User: The target is ferrochelatase from Vibrio.

Target sequence: MFDGLAKALRQLPVVPELHFIRDYHDHPLYIQALAKSVRASWQQHGQGDLLLCSYHGIPKRYAQNGDIYPEHCLKTTELLAQALGLPQDKVMMTYQSQFGKEEWLQPYTDKTMEALPRQGIKKLDVICPAFSVDCLETLEEIAEQNQEIFLHSGGEAFHYVPCLNDSQSHIELMAALVKVDC

Starting minibinder sequence: NEELEEFYNRLIEAIEKGDYSFGELLSQFEYFYFSVDYESMSEEDKEMFKTIAKLFVEVYKEINQ

All structures and binding effects discussed here are computed, not measured.

What happens if the binder takes S to D at position 21 and A to M at position 53?

Expert: Predicted binding is improved, and this candidate becomes the parent sequence. In helix 3, A53 touches the target's M174 and V180, while the longer M53 also reaches A175 and V178 as the pose shifts. Fuller coverage of this hydrophobic patch plausibly helps, though loop residue D21, which has no steady contact, may contribute.

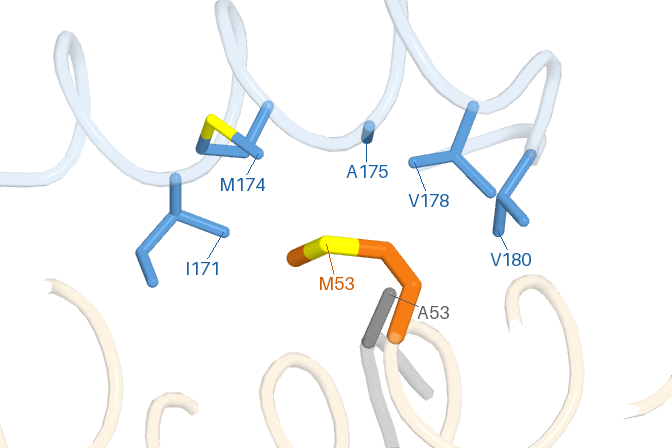
A to M at position 53 near target M174, A175, V178 and V180, with the old side chain gray, the new orange and the target blue. The close-ups each come from a single predicted structure, whose polar contacts are dashed; some don't hold up in repeat predictions, and the text doesn't count them.

User: What about Q to R at position 28 and F to N at position 34?

Expert: Predicted affinity decreases sharply, so the parent sequence stays. Both lie in helix 2. Q28 touches target F2, but R28 finds no steady partner. F34 rests against target H19, F20, D23, Y24 and L177, whereas N34 only grazes the target. The binder shifts, and its Y33 and Y60 lose backbone hydrogen bonds. Either replacement could be responsible.

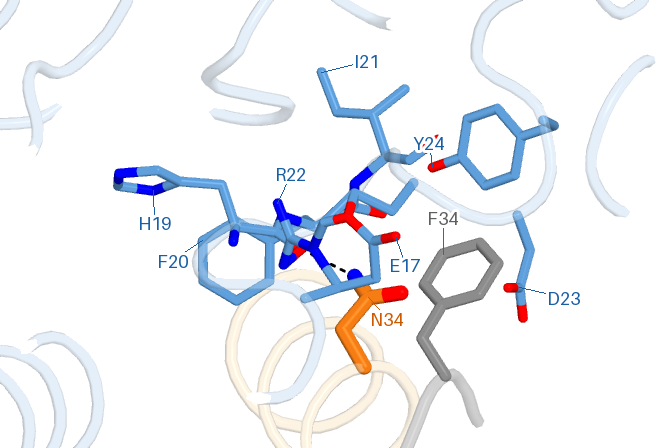
F to N at position 34, beside target H19, F20, D23 and Y24.

User: And Y to L at position 31 with Y to F at position 60?

Expert: The calculation strongly disfavors them, and neither is kept. In helix 2, Y31 brushes target L9, while L31 meets P16 in a shifted pose. In helix 3, F60 lacks the hydroxyl with which Y60 bonds to the target's Q168 backbone, and touches I171 and M174. Losing that polar anchor may be part of the cost.

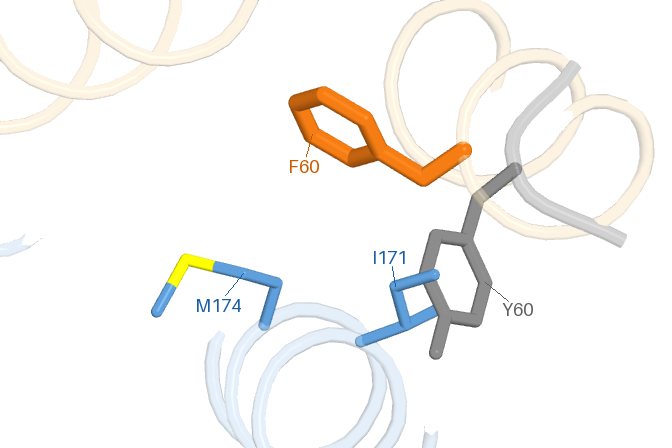
Y to F at position 60 near target I171 and M174, with the old binder laid onto the new pose.

User: How about F to Y at position 34 and Y to F at position 60?

Expert: This candidate is far less likely to bind, by the model, and is dropped. It has no reliable placement, so its contacts are unknown. It adds a hydroxyl near target F20 and again removes the one at binder position 60, which casts suspicion on F60 without isolating it.

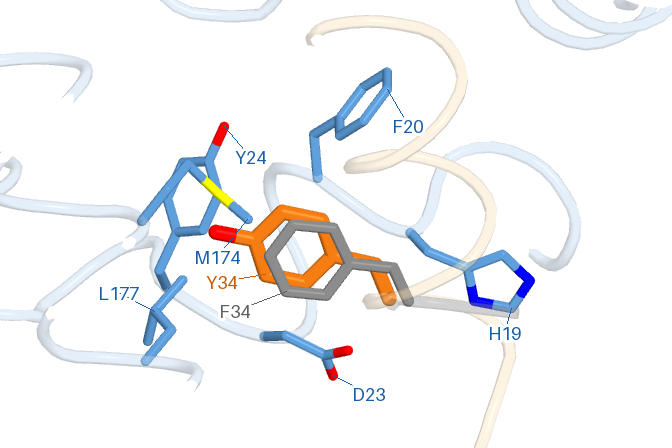
F to Y at position 34, laid onto the earlier pose near target H19, F20 and Y24.

User: Suppose we make Q to F at position 28 and E to S at position 30?

Expert: That is expected to hurt, so the parent sequence stands. Position 28 trades target F2 for A6 and L9. In helix 2, E30 hydrogen-bonds to target S132 and H170, but S30 only touches M174. Serine is probably too short to reach those partners.

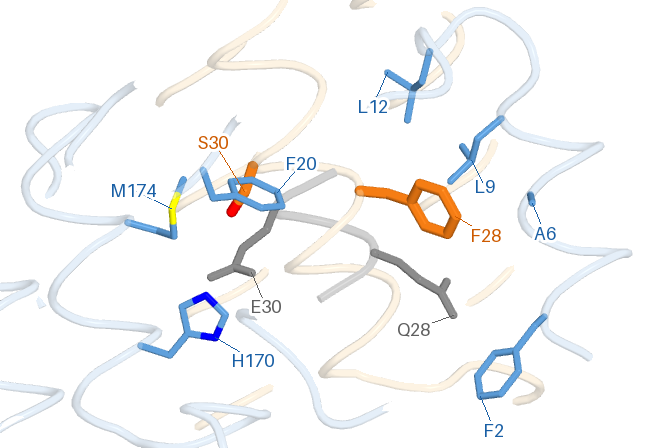
E to S at position 30 and Q to F at position 28, with target A6, L9, H170 and M174.

User: What of E to Y at position 24, Q to I at position 28 and K to F at position 50?

Expert: Predicted binding is greatly reduced, and all are discarded. The binder's E24, in helix 2, has no steady contact, Q28 touches target F2, and K50, in helix 3, lies against target V178 and V180. The model cannot place the candidate with confidence, leaving the cause unclear.

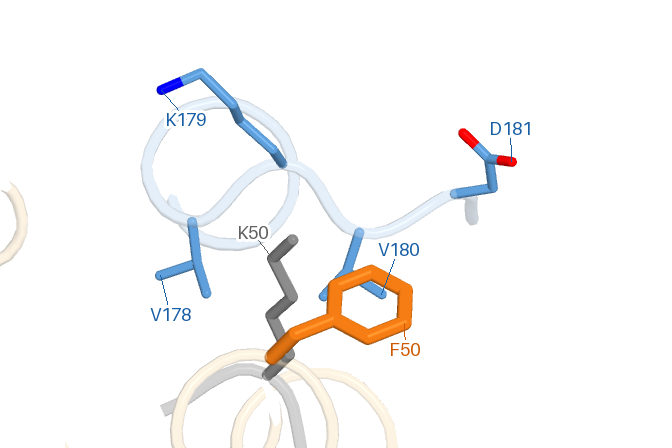
K to F at position 50, laid onto the earlier pose near target V178 and V180.

User: And E to D at position 24, F to H at position 32 and K to R at position 54?

Expert: These are heavily disfavored by the calculation and left behind. No dependable pose emerges. F32 in helix 2 touches target F2, and K54 in helix 3 touches target V180. The more polar histidine might weaken the former contact, but that is conjecture.

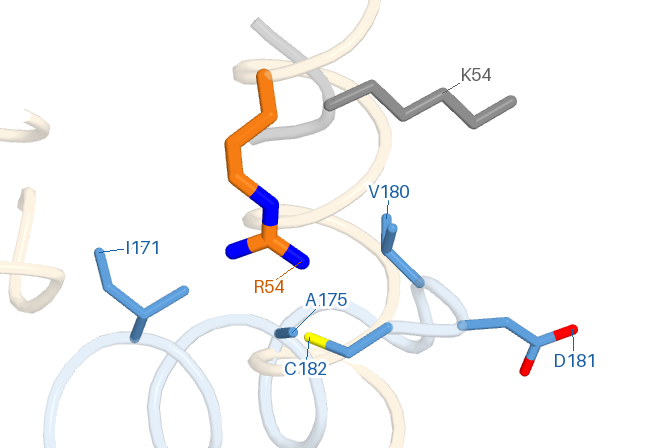
K to R at position 54, laid onto the earlier pose near target V180 and D181.

User: What about E to Y at position 24 with F to N at position 34?

Expert: Predicted affinity increases, making this the parent sequence. N34 gives up the ring's broad contact but hydrogen-bonds to the target's Y24, which binder E30 now also touches in a shifted pose. The binder's own Y24 has no steady contact. Both replacements appeared in poorer candidates, so their effect seems to depend on the accompanying changes.

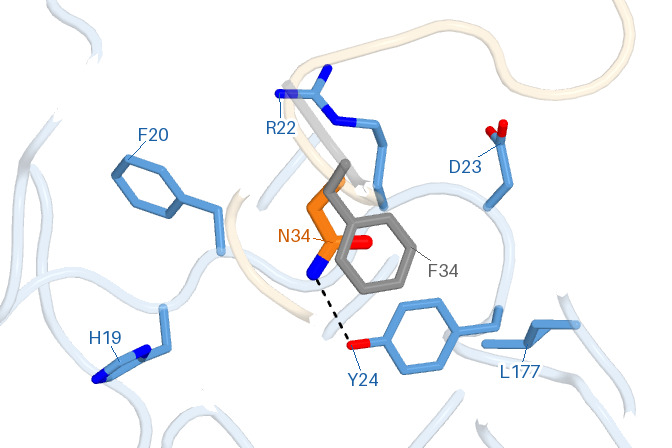
F to N at position 34, with target H19, R22, D23 and Y24.

User: How do G to S at position 23 and D to G at position 37 fare?

Expert: Predicted binding is reduced, and neither carries forward. In helix 2, S23 only skims target V133 and D166, much like G23, and loop position 37 has no steady contact either way. The pose shifts and binder F22 leaves target I171, but the replaced residues' contacts explain little.

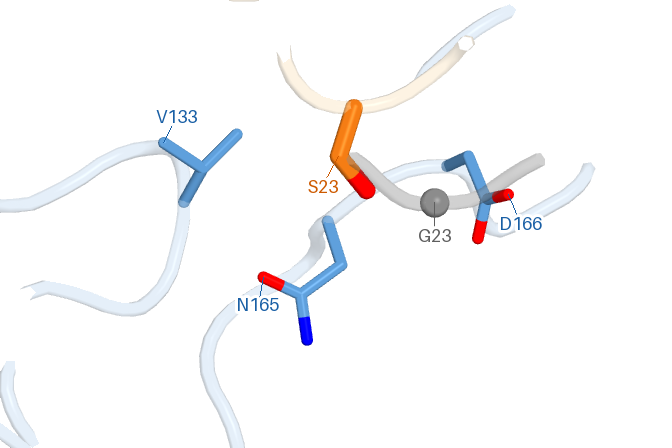
G to S at position 23, near target V133, N165 and D166.

User: And E to D at position 30 with Y to M at position 38?

Expert: The pair is expected to hurt and is set aside. The shorter D30 keeps hydrogen bonds to target Y24 and H170 but loses the one to S132. Loop residue Y38 bonds to the target's V178 backbone, whereas M38 makes no steady contact. Binder E39's salt bridge to target K179 also disappears. Any of these losses could matter.

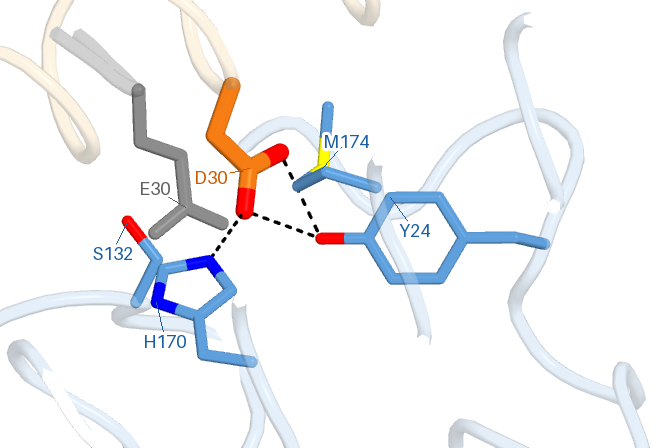
E to D at position 30, among target Y24, S132, H170 and M174.

User: What follows from E to K at position 30 and Y to D at position 33?

Expert: Binding becomes much less likely, by the model, so the parent sequence remains. No trustworthy pose is found. Lysine cannot accept hydrogen bonds as E30 does, and aspartate puts charge where Y33, in helix 2, covers target L177 and V178. Both are plausible mismatches.

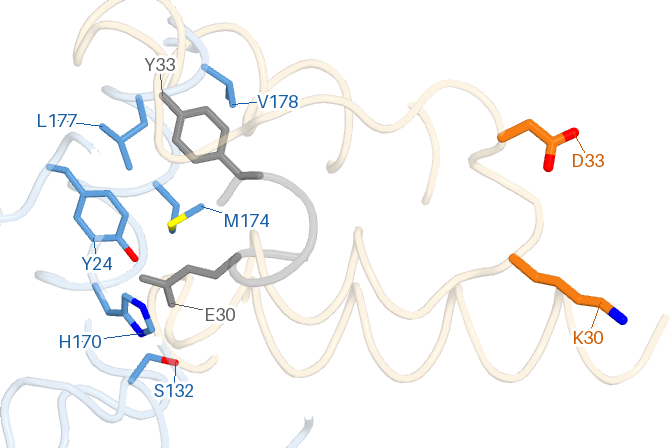
E to K at position 30 and Y to D at position 33, laid onto the earlier pose near target H170, L177 and V178.

User: What about Y to L at position 33 and Y to W at position 60?

Expert: Predicted binding is essentially unchanged, and the parent sequence is retained. L33 loses target Y24 but still covers L177 and V178, suggesting that another hydrophobic side chain can serve. W60 keeps Y60's contacts with target Q168 and I171 and adds a hydrogen bond to the D166 backbone.

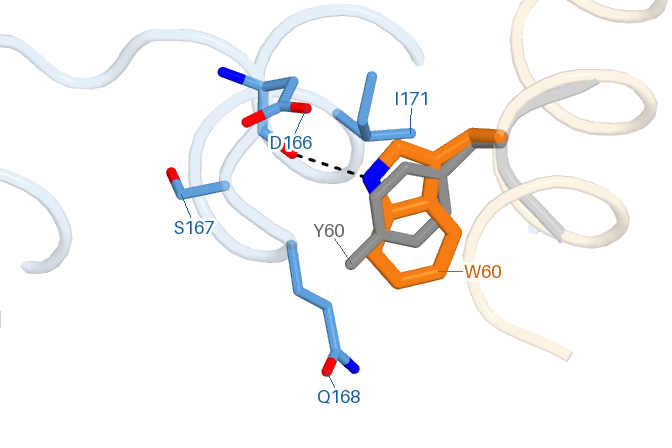
Y to W at position 60 near target D166, Q168 and I171, with the old binder laid onto the new pose.

User: And Y to R at position 38, F to R at position 49 and K to A at position 54?

Expert: Predicted affinity decreases steeply, and the candidate is dropped. Its placement is uncertain. Y38 and helix 3's F49 both touch target V178, where charged arginines probably fit poorly, and A54 has less reach toward target V180 than lysine.

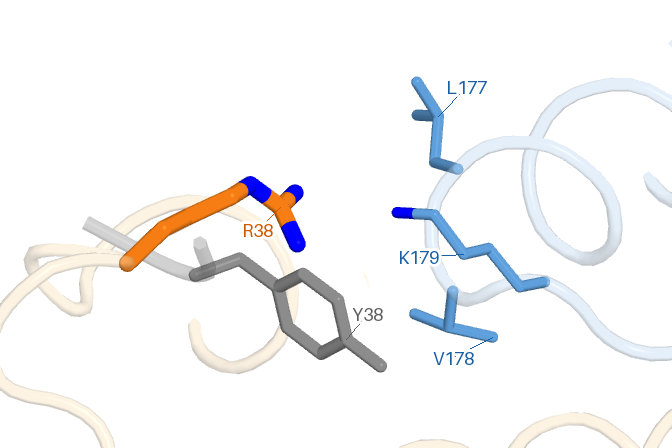
Y to R at position 38, laid onto the earlier pose near target L177, V178 and K179.

User: How about E to K at position 2, G to S at position 23 and Y to W at position 60?

Expert: The calculation favors this candidate, which becomes the parent sequence. The pose shifts, S23 settles against target V133, which G23 only brushed, and W60 again bonds to the target's D166 backbone. Position 2, in helix 1, has no steady contact before or after. Neither S23 nor W60 came with a gain earlier, so no single replacement earns the credit.

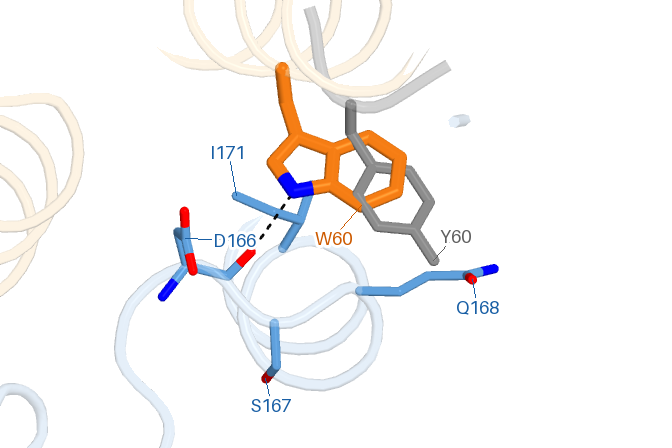
Y to W at position 60, beside target D166, Q168 and I171.

User: What about F to L at position 22 and D to G at position 37?

Expert: Predicted affinity decreases, so neither is adopted. In helix 2, F22 spans target D166 and I171, while the smaller L22 reaches only D166. G37 loses a faint contact with target R22 and may loosen the loop. Either could contribute.

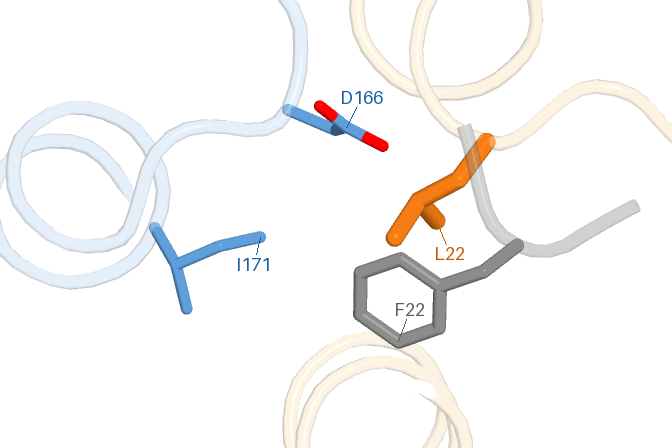
F to L at position 22, near target D166 and I171.

User: And F to L at position 22, E to A at position 30 and T to D at position 51?

Expert: These are disfavored by the calculation, and the parent sequence holds. L22 again misses target I171, and A30 touches M174 but forfeits the hydrogen bonds to target Y24, S132 and H170. Position 51, in helix 3, has no steady contact either way, making the other replacements likelier causes.

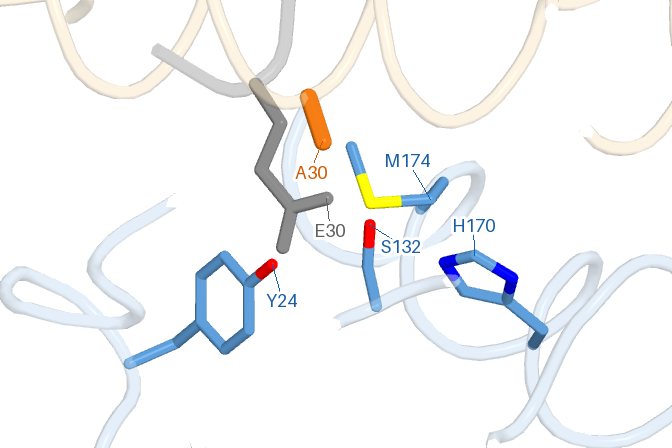
E to A at position 30, among target Y24, S132, H170 and M174.

User: What of E to A at position 30, Y to L at position 33 and V to I at position 36?

Expert: They are expected to hurt badly and are not kept. L33 preserves contact with target L177 and V178, and loop position 36 has no steady partner. A30 again lacks the hydrogen bonds, and binder S23 slips off target V133. The missing glutamate is a likely factor, though it does not explain the larger drop.

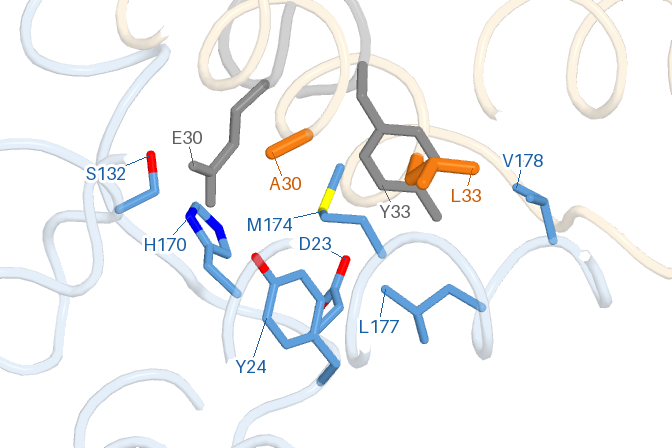
E to A at position 30 and Y to L at position 33, with target S132, H170, L177 and V178.

User: And Y to D at position 31, K to R at position 50 and M to R at position 53?

Expert: Predicted binding is severely reduced, so the parent sequence stays. The model finds no convincing pose. Y31 touches target L12, K50 touches V180, and M53 covers the target's M174 patch. New charges at positions 31 and 53 probably suit these nonpolar surfaces poorly.

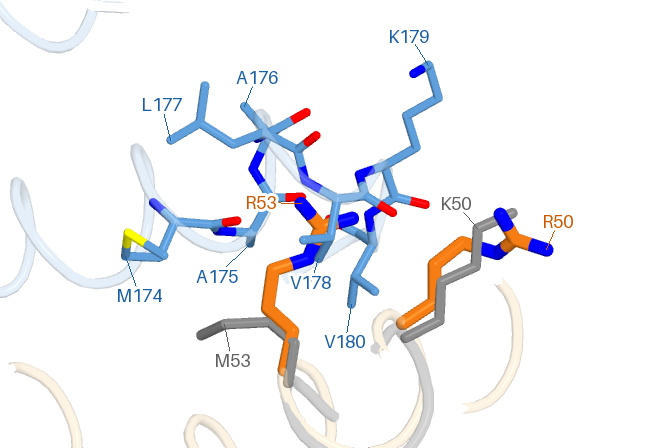
M to R at position 53 and K to R at position 50, laid onto the earlier pose near target M174, V178 and V180.

User: Which design is best overall, and what does this target want?

Expert: The latest parent sequence is best, with predicted binding much improved over the start: NKELEEFYNRLIEAIEKGDYDFSYLLSQFEYFYNSVDYESMSEEDKEMFKTIMKLFVEVWKEINQ

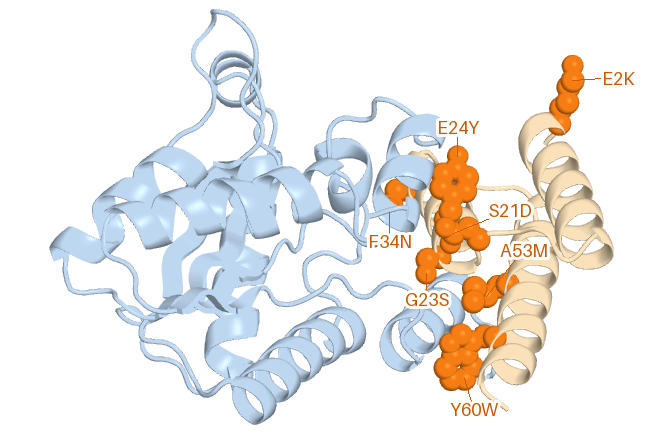
The final complex, target pale blue and binder pale orange, with side chains that differ from the start as orange spheres.

The predictions favor hydrophobic coverage of target I171, M174, L177, V178 and V180. On the binder, that means an aromatic F22, a long nonpolar M53, F49, and tyrosine or perhaps leucine at position 33.

They also favor well-placed polar partners. Binder E30 bonds to target Y24, S132 and H170, Y38 and W60 bond to the backbones of target V178 and D166, and E39 pairs with target K179. In the final model, binder Y24 bonds to the target's R10 backbone, S23 touches target V133, and N34 touches target H19.

The calculation disfavors candidates that shorten E30 or reverse its charge, shrink F22, remove the hydrogen-bond donor at position 38 or 60, or put charge at position 33, 49 or 53. Because the replacements come in groups, these preferences remain inferences.